Researcher: A proline flanked by a leucine and a histidine marks the site on our target, a cystatin domain-containing protein from Chloropicon.

The target sequence is: MAVGAYGGAEAVTAEVKEIVTGLKAEVEGKHGKAFQTFEPVSFVKQVVAGINYKVKVKVSEEECVHVLVYCPLPHTGEGPQLVSVESGKKVDDQIE

The starting design, a 63-residue minibinder, is: QSAYEIISEFLETYISMGMGKYELTDEEYERFDKFYEAMMNDPEKAREYFDEFMKLVREIRNR

Structure prediction before any mutation:
Amino acid sequence: MAVGAYGGAEAVTAEVKEIVTGLKAEVEGKHGKAFQTFEPVSFVKQVVAGINYKVKVKVSEEECVHVLVYCPLPHTGEGPQLVSVESGKKVDDQIE
Amino acid sequence: QSAYEIISEFLETYISMGMGKYELTDEEYERFDKFYEAMMNDPEKAREYFDEFMKLVREIRNR
Repeated sequence: MAVGAYGGAEAVTAEVKEIVTGLKAEVEGKHGKAFQTFEPVSFVKQVVAGINYKVKVKVSEEECVHVLVYCPLPHTGEGPQLVSVESGKKVDDQIE
Repeated sequence: QSAYEIISEFLETYISMGMGKYELTDEEYERFDKFYEAMMNDPEKAREYFDEFMKLVREIRNR
């Protein structure tokens, strides 16, 4: 259901930060432990029937995770949904 | 600004309005969905649809 490609990396906005922070507990569940640091850094986005955000989140001095979130159109009544978590990333790893 | 970029901005704004302090009415959701449909069906006029969408957004933000 993708409409276009992912765009270039952007600095996080307040909206994207709120979205991914709201899913922190689910990200911790997929990652396997609680985070002491959860600092969204940057993201890419893709238009679908809604929007996919892939968000780089710093979780320690040496590790980021890449978090894929699907945001359906709000009329559905569904909020943002955690799709996947990729662990073991560095801050300068490209979001793929 | 490409149609893809305009549609992307529209979706970000719409999602934010649905998450924000505004309690959107069913009519307002329907109107926002109509803007999405218009942009997807006629991307060459996406800027025009986006401008009309933003008028409604500003009205809601000011109430």

How do they meet?

Modeller: The structures, like every verdict on whether a mutation helps or hurts binding, are computed rather than measured. The binder's first helix runs from the target's N-terminal loop, past strand residues K45, V47, I51 and Y53, to that proline, P74. Its second helix faces the target's V48, L73, P74 and H75. Each variant is compared with the template, the best design so far.

Researcher: What does Y14H do in the binder's first helix?

Modeller: It comes out behind in the prediction. The tyrosine rests against the target's L73 and P74, and a smaller, more polar ring may cover them less well. The variant has no reliable placement on the target, so its new contacts are unknown.

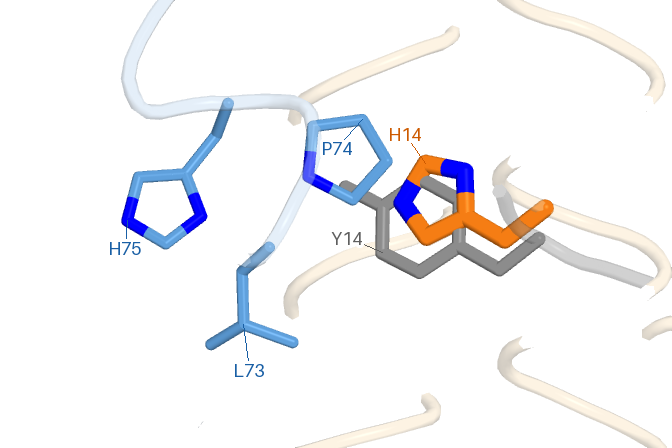
Y14H is shown near target L73, P74 and H75, with the old side chain gray, the new one orange and target residues blue. Only one of the repeated predictions is pictured each time, with dashes for its possible hydrogen bonds; some don't hold up in repeat predictions, and the text doesn't count them.

Researcher: And a larger ring, with Y14W?

Modeller: That ranks lower too, with an uncertain binding position. Tryptophan offers plenty of nonpolar surface for the target's L73 and P74, so shape may matter here as well as hydrophobicity.

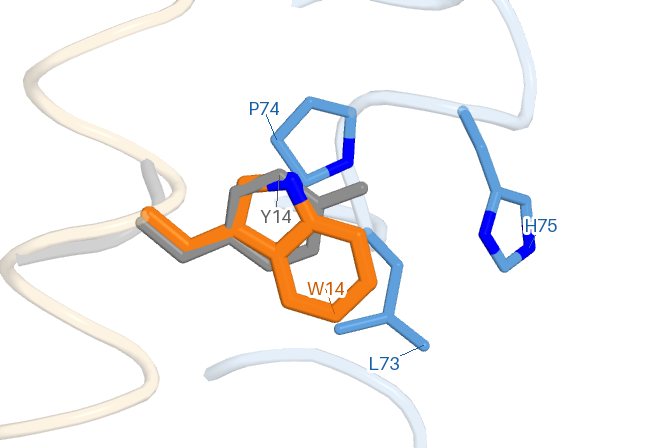
Y14W is shown beside target L73, P74 and H75.

Researcher: What about Y29R with D33N, in the second helix?

Modeller: The pair gives a predicted loss. The binder's Y29 lies against the target's P74 and H75, and its D33 also touches H75. One mutation removes an aromatic ring and the other a negative charge, but with no dependable model of the complex and both made together, neither can be singled out.

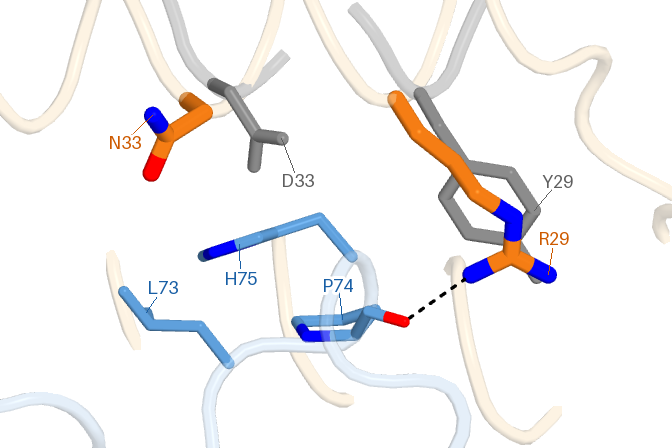
Y29R and D33N appear with target L73, P74 and H75.

Researcher: How does S8E fare?

Modeller: The modelled interaction gets weaker. The binder's S8 hydrogen-bonds to the target's K45. Glutamate could in principle pair with that lysine, but no convincing arrangement emerges. It may be too large, or its charge may be unwelcome near the binder's E12, which already pairs with K45.

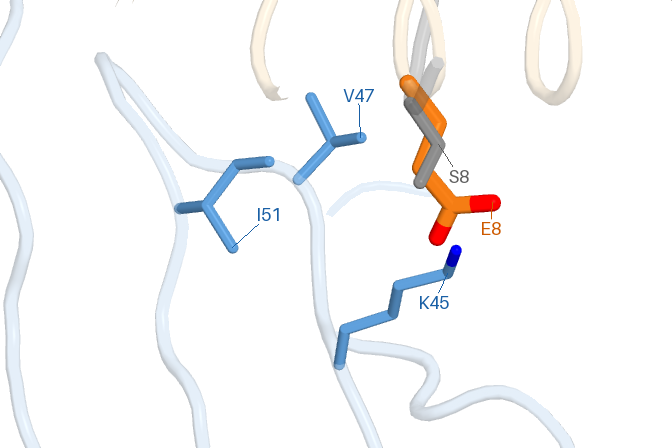
S8E is drawn with target K45, V47 and I51.

Researcher: Suppose Y14Q and I15L come together.

Modeller: Predicted affinity decreases, and the docking is unresolved. Glutamine takes away the ring against the target's L73 and P74. Leucine shifts the branch point of a side chain nestled among the target's I51, C71 and P74. Either could spoil the fit.

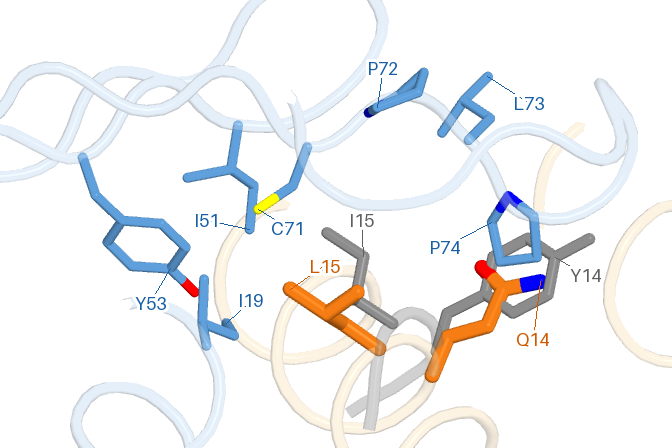
Y14Q and I15L are shown among target I19, I51, Y53, C71, P72, L73 and P74.

Researcher: What happens with E12D plus S16R?

Modeller: This variant ranks lower. The binder's E12 lies along the target's K45, forms a salt bridge with it and hydrogen-bonds to Y53, while the binder's S16 only grazes the target's E15. Aspartate may be too short to reach both of E12's partners, but the arginine could also be responsible, and the new contacts cannot be read reliably.

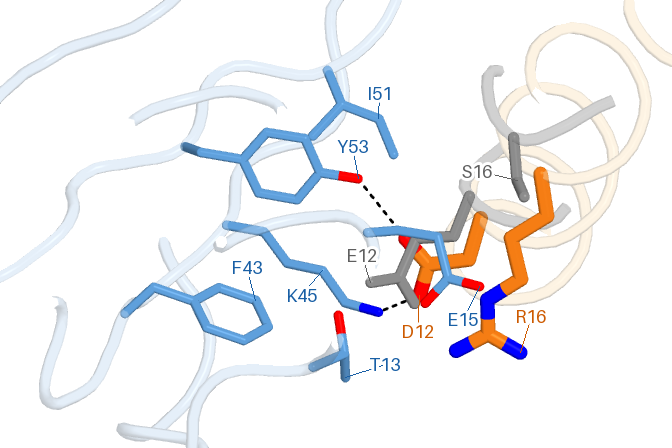
E12D and S16R appear near target T13, E15, F43, K45, I51 and Y53.

Researcher: And G18Q?

Modeller: It falls behind in the prediction, without a trustworthy placement. The binder's G18 only brushes the target's P74, so the contacts explain little. Possibly there is no room for a long side chain.

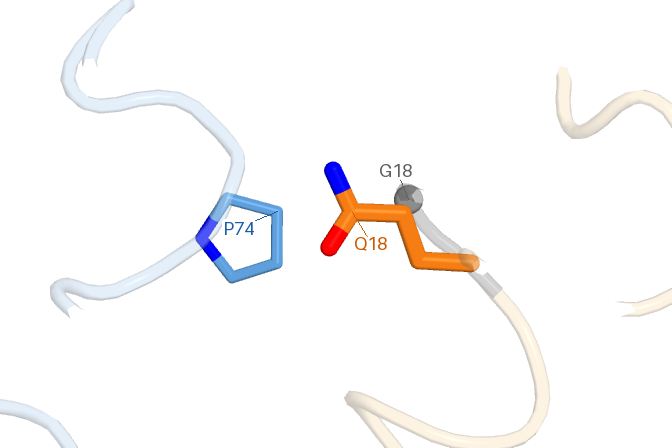
G18Q is shown next to target P74.

Researcher: What does E12N give on its own?

Modeller: A predicted loss, with the binder's position left in doubt. Asparagine is shorter than glutamate and neutral, so it cannot keep the salt bridge to the target's K45 and may fall short of Y53.

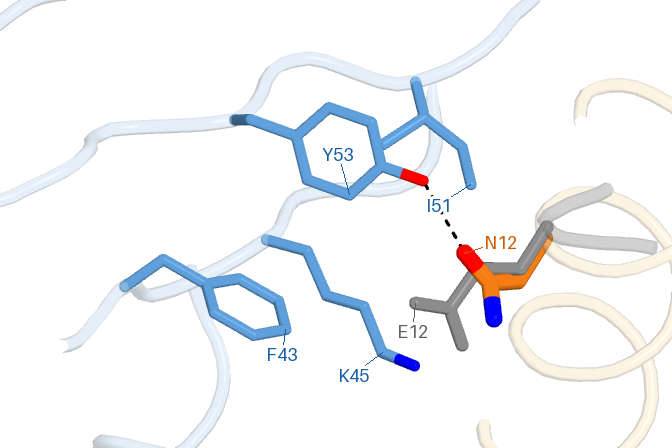
E12N is drawn with target F43, K45, I51 and Y53.

Researcher: How about S8D?

Modeller: Predicted affinity decreases, and no firm arrangement shows what replaces serine's hydrogen bond to the target's K45. Both acids now fare worse than serine, which suggests that a small, neutral side chain suits this spot despite the positive charge opposite.

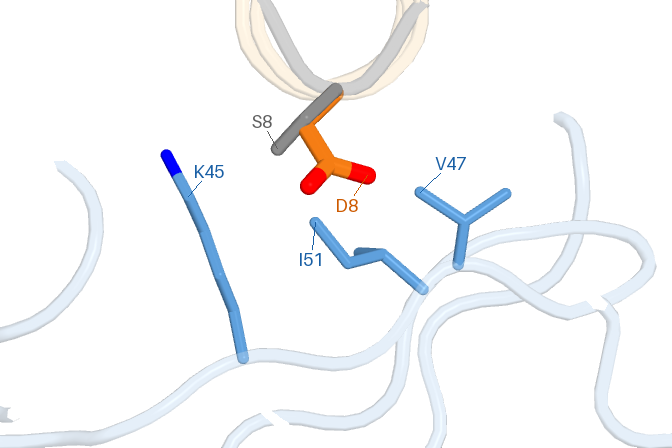
S8D, laid onto the earlier design's pose, is shown with target K45, V47 and I51.

Researcher: What does Y4F do, near the start of the first helix?

Modeller: It comes out ahead in the prediction. The tyrosine touches the target's G4 and V47 and hydrogen-bonds to the backbone of A5 and V47. Phenylalanine gives up those bonds, keeps the V47 contact and settles against M1, G7 and K45. The binder's I7 also gains contact with the target's V47, and its S8 now nestles against K45. Losing the hydroxyl seems to let the ring and its neighbours pack better, outweighing the lost bonds. Y4F is carried into the template.

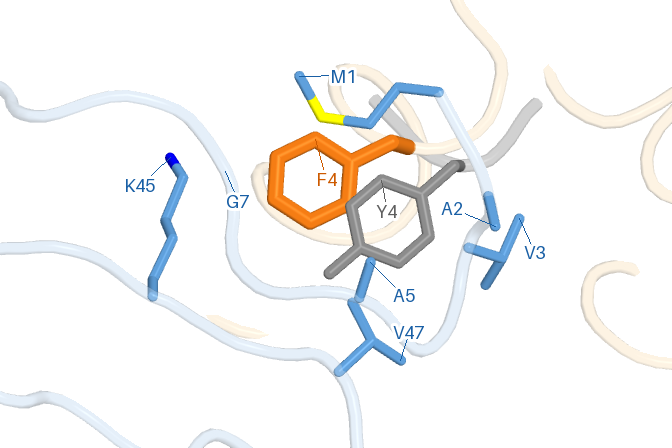
Y4F is shown among target M1, A2, V3, A5, G7, K45 and V47.

Researcher: On that template, what about E12Q with Y29R?

Modeller: The modelled interaction gets much weaker, and the complex is poorly defined. Glutamine keeps the length of the binder's E12, which bonds to the target's K45 and Y53, but lacks the charge for a salt bridge. Arginine removes the ring against the target's P74 and H75. Y29R has now appeared in two losing pairs, though its own effect is not isolated.

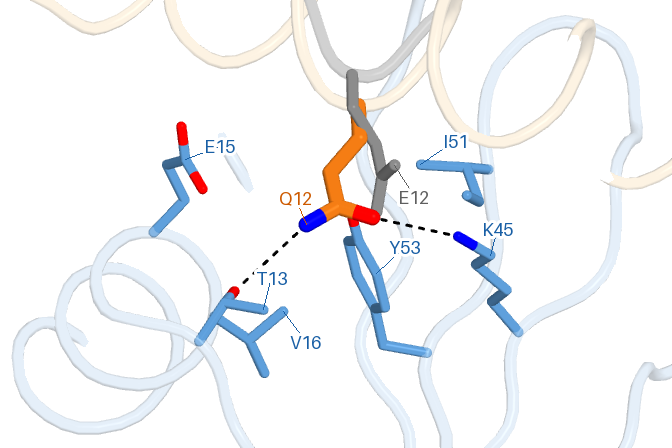
E12Q is drawn with target T13, E15, V16, K45, I51 and Y53.

Researcher: What is the outcome for Y14D?

Modeller: A large predicted loss, with no credible docking. A short, charged side chain replaces the broad ring on the target's L73 and P74, probably leaving those nonpolar residues poorly covered.

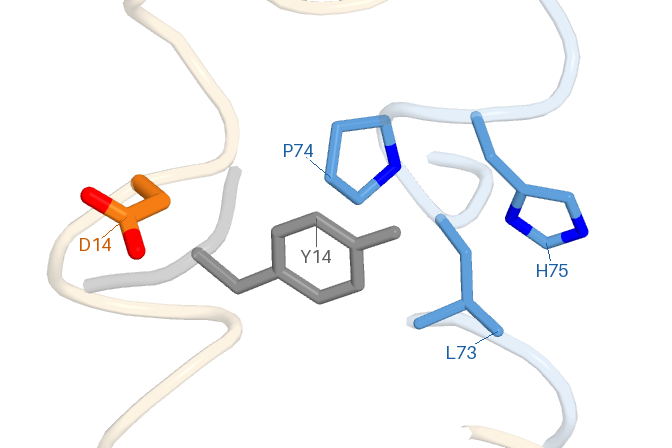
Y14D appears beside target L73, P74 and H75.

Researcher: And Y14F?

Modeller: It ranks far lower, and its placement is uncertain. Phenylalanine keeps the ring that meets the target's L73 and P74, and the tyrosine shows no hydrogen bond to the target, so the contacts do not explain this. The mutation that helps at binder position 4 does not transfer to position 14.

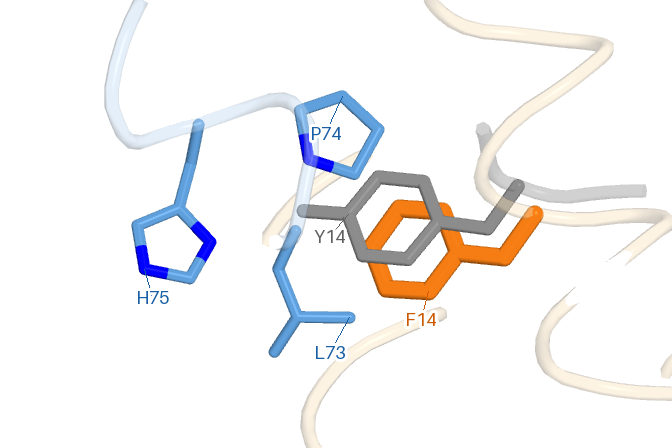
Y14F is shown with target L73, P74 and H75.

Researcher: How does L11Y do?

Modeller: Predicted affinity decreases sharply. The binder's L11 fits against the target's V47 and G50. Glycine has no side chain, so the leucine presumably sits close to the target's backbone, where a rigid, bulkier ring may not fit. No reliable structure confirms such a clash.

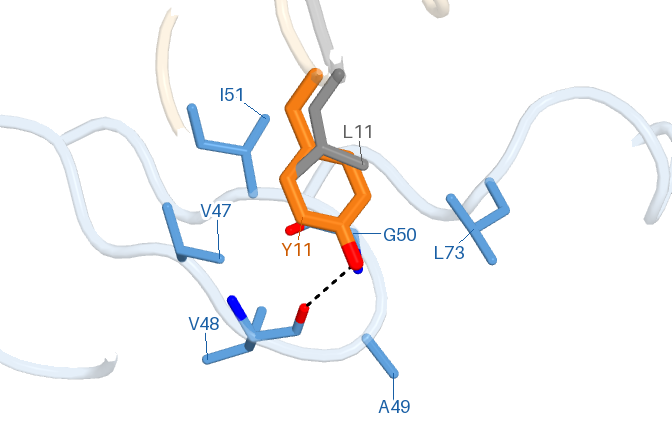
L11Y is drawn among target V47, V48, A49, G50, I51 and L73.

Researcher: What about Y14E?

Modeller: It comes out far behind in the prediction, with no settled binding position. Glutamate reaches further than aspartate, but it likewise offers a charge where the target's L73 and P74 have none to pair with it.

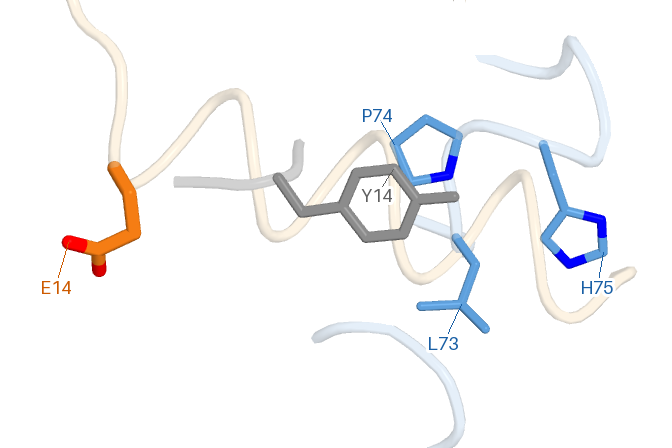
Y14E, laid onto the earlier design's pose, appears with target L73, P74 and H75.

Researcher: And I15E, one position along?

Modeller: The predicted loss is large, and the new contacts are unclear. The isoleucine sits among the target's I51, C71 and P74. Burying a carboxylate in that nonpolar patch would mean stripping away its water with little in return, which is a likely reason.

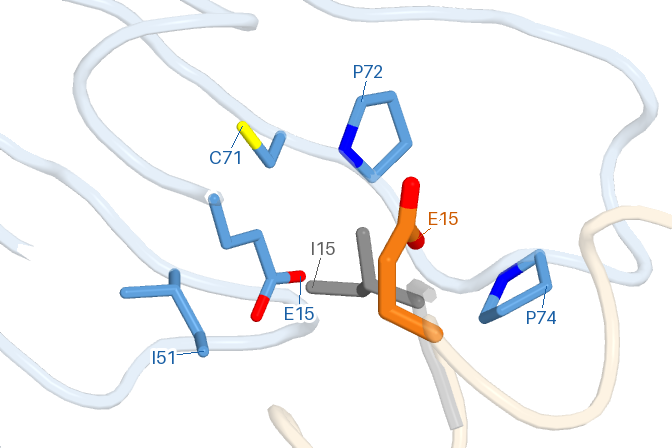
The binder's I15E is shown with the target's E15, I51, C71, P72 and P74.

Researcher: What happens with Y36F, in the second helix?

Modeller: Predicted affinity increases greatly. In the starting design this tyrosine hydrogen-bonds to the backbone of the target's V48, but in the current template it only leans on L73. Phenylalanine keeps that contact and adds V47 and A49. With the hydroxyl no longer bonding to the target, removing it probably costs little and lets the ring sit closer to these nonpolar residues. The template now carries Y4F and Y36F.

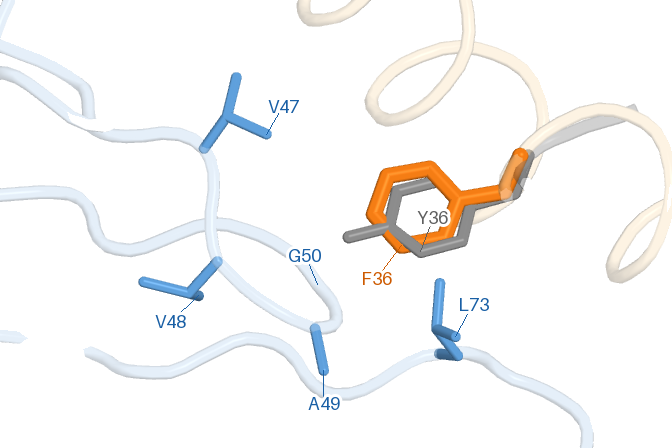
Y36F is shown against target V47, V48, A49, G50 and L73.

Researcher: How do D26N and L56K fare together?

Modeller: They give a predicted gain. The binder's D26, in the second helix, has no lasting contact with the target, whereas N26 hydrogen-bonds to the target's H75. Binder position 56, in the third helix, makes no consistent contact as either leucine or lysine. The new bond is a plausible explanation, but the two effects cannot be separated. Both mutations join the template.

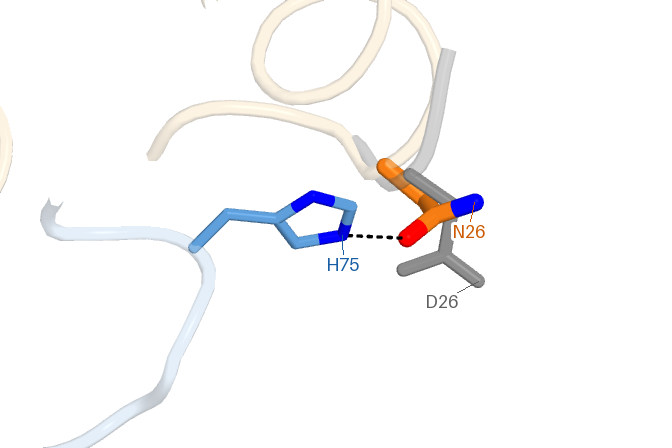
D26N is drawn with target H75.

Researcher: And Y14R?

Modeller: The modelled interaction gets far weaker, and the binder has no dependable placement. Arginine's flexible chain and charged tip probably make a poor substitute for tyrosine against the target's L73 and P74. With acids, a base and other rings all losing here, the preference seems specific to tyrosine.

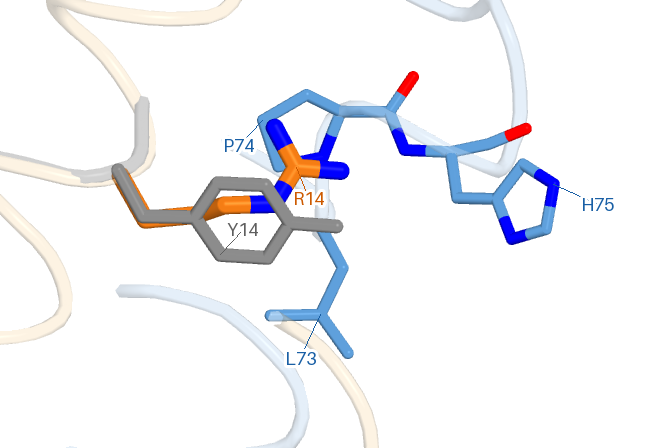
Y14R, laid onto the earlier design's pose, is shown beside target L73, P74 and H75.

Researcher: Which design is best overall?

Modeller: The one carrying Y4F, D26N, Y36F and L56K. It ranks far higher than the start, and its interface is predicted with confidence.

Its sequence is: QSAFEIISEFLETYISMGMGKYELTNEEYERFDKFFEAMMNDPEKAREYFDEFMKKVREIRNR

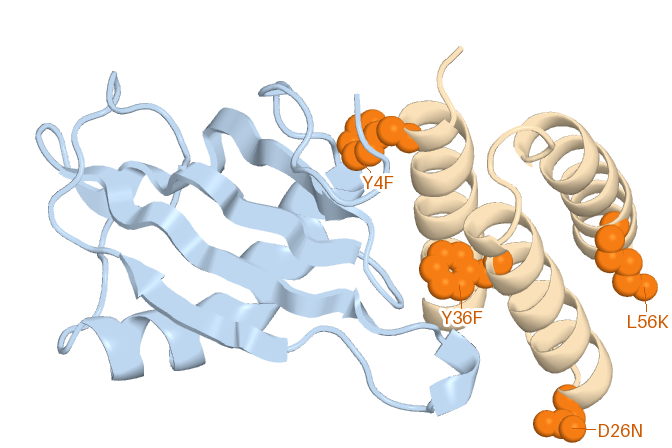
The whole final complex is shown with the target pale blue, the binder pale orange and the side chains that differ from the start as orange spheres.

Researcher: So what does this target want from a binder?

Modeller: The predictions favor nonpolar packing around the target's V47, which meets the binder's F4, I7, L11, F36 and M40. Phenylalanine beats tyrosine at binder positions 4 and 36, while leucine does better than tyrosine at 11.

Around the target's P74, they favor tyrosine at binder position 14, isoleucine at 15 and glycine at 18, with the binder's M19 reaching the target's I19 nearby. The binder's Y29 covers P74 and H75, and its N26 and D33 hydrogen-bond to H75, though these three positions are only varied in pairs of mutations.

At the target's K45, they favor a small, neutral serine at binder position 8 and a glutamate at 12, which makes the salt bridge and also reaches Y53.

They argue against acids at binder positions 8 and 15, a short, neutral side chain at 12, added bulk at 11 or 18, and every replacement tried for Y14, even phenylalanine.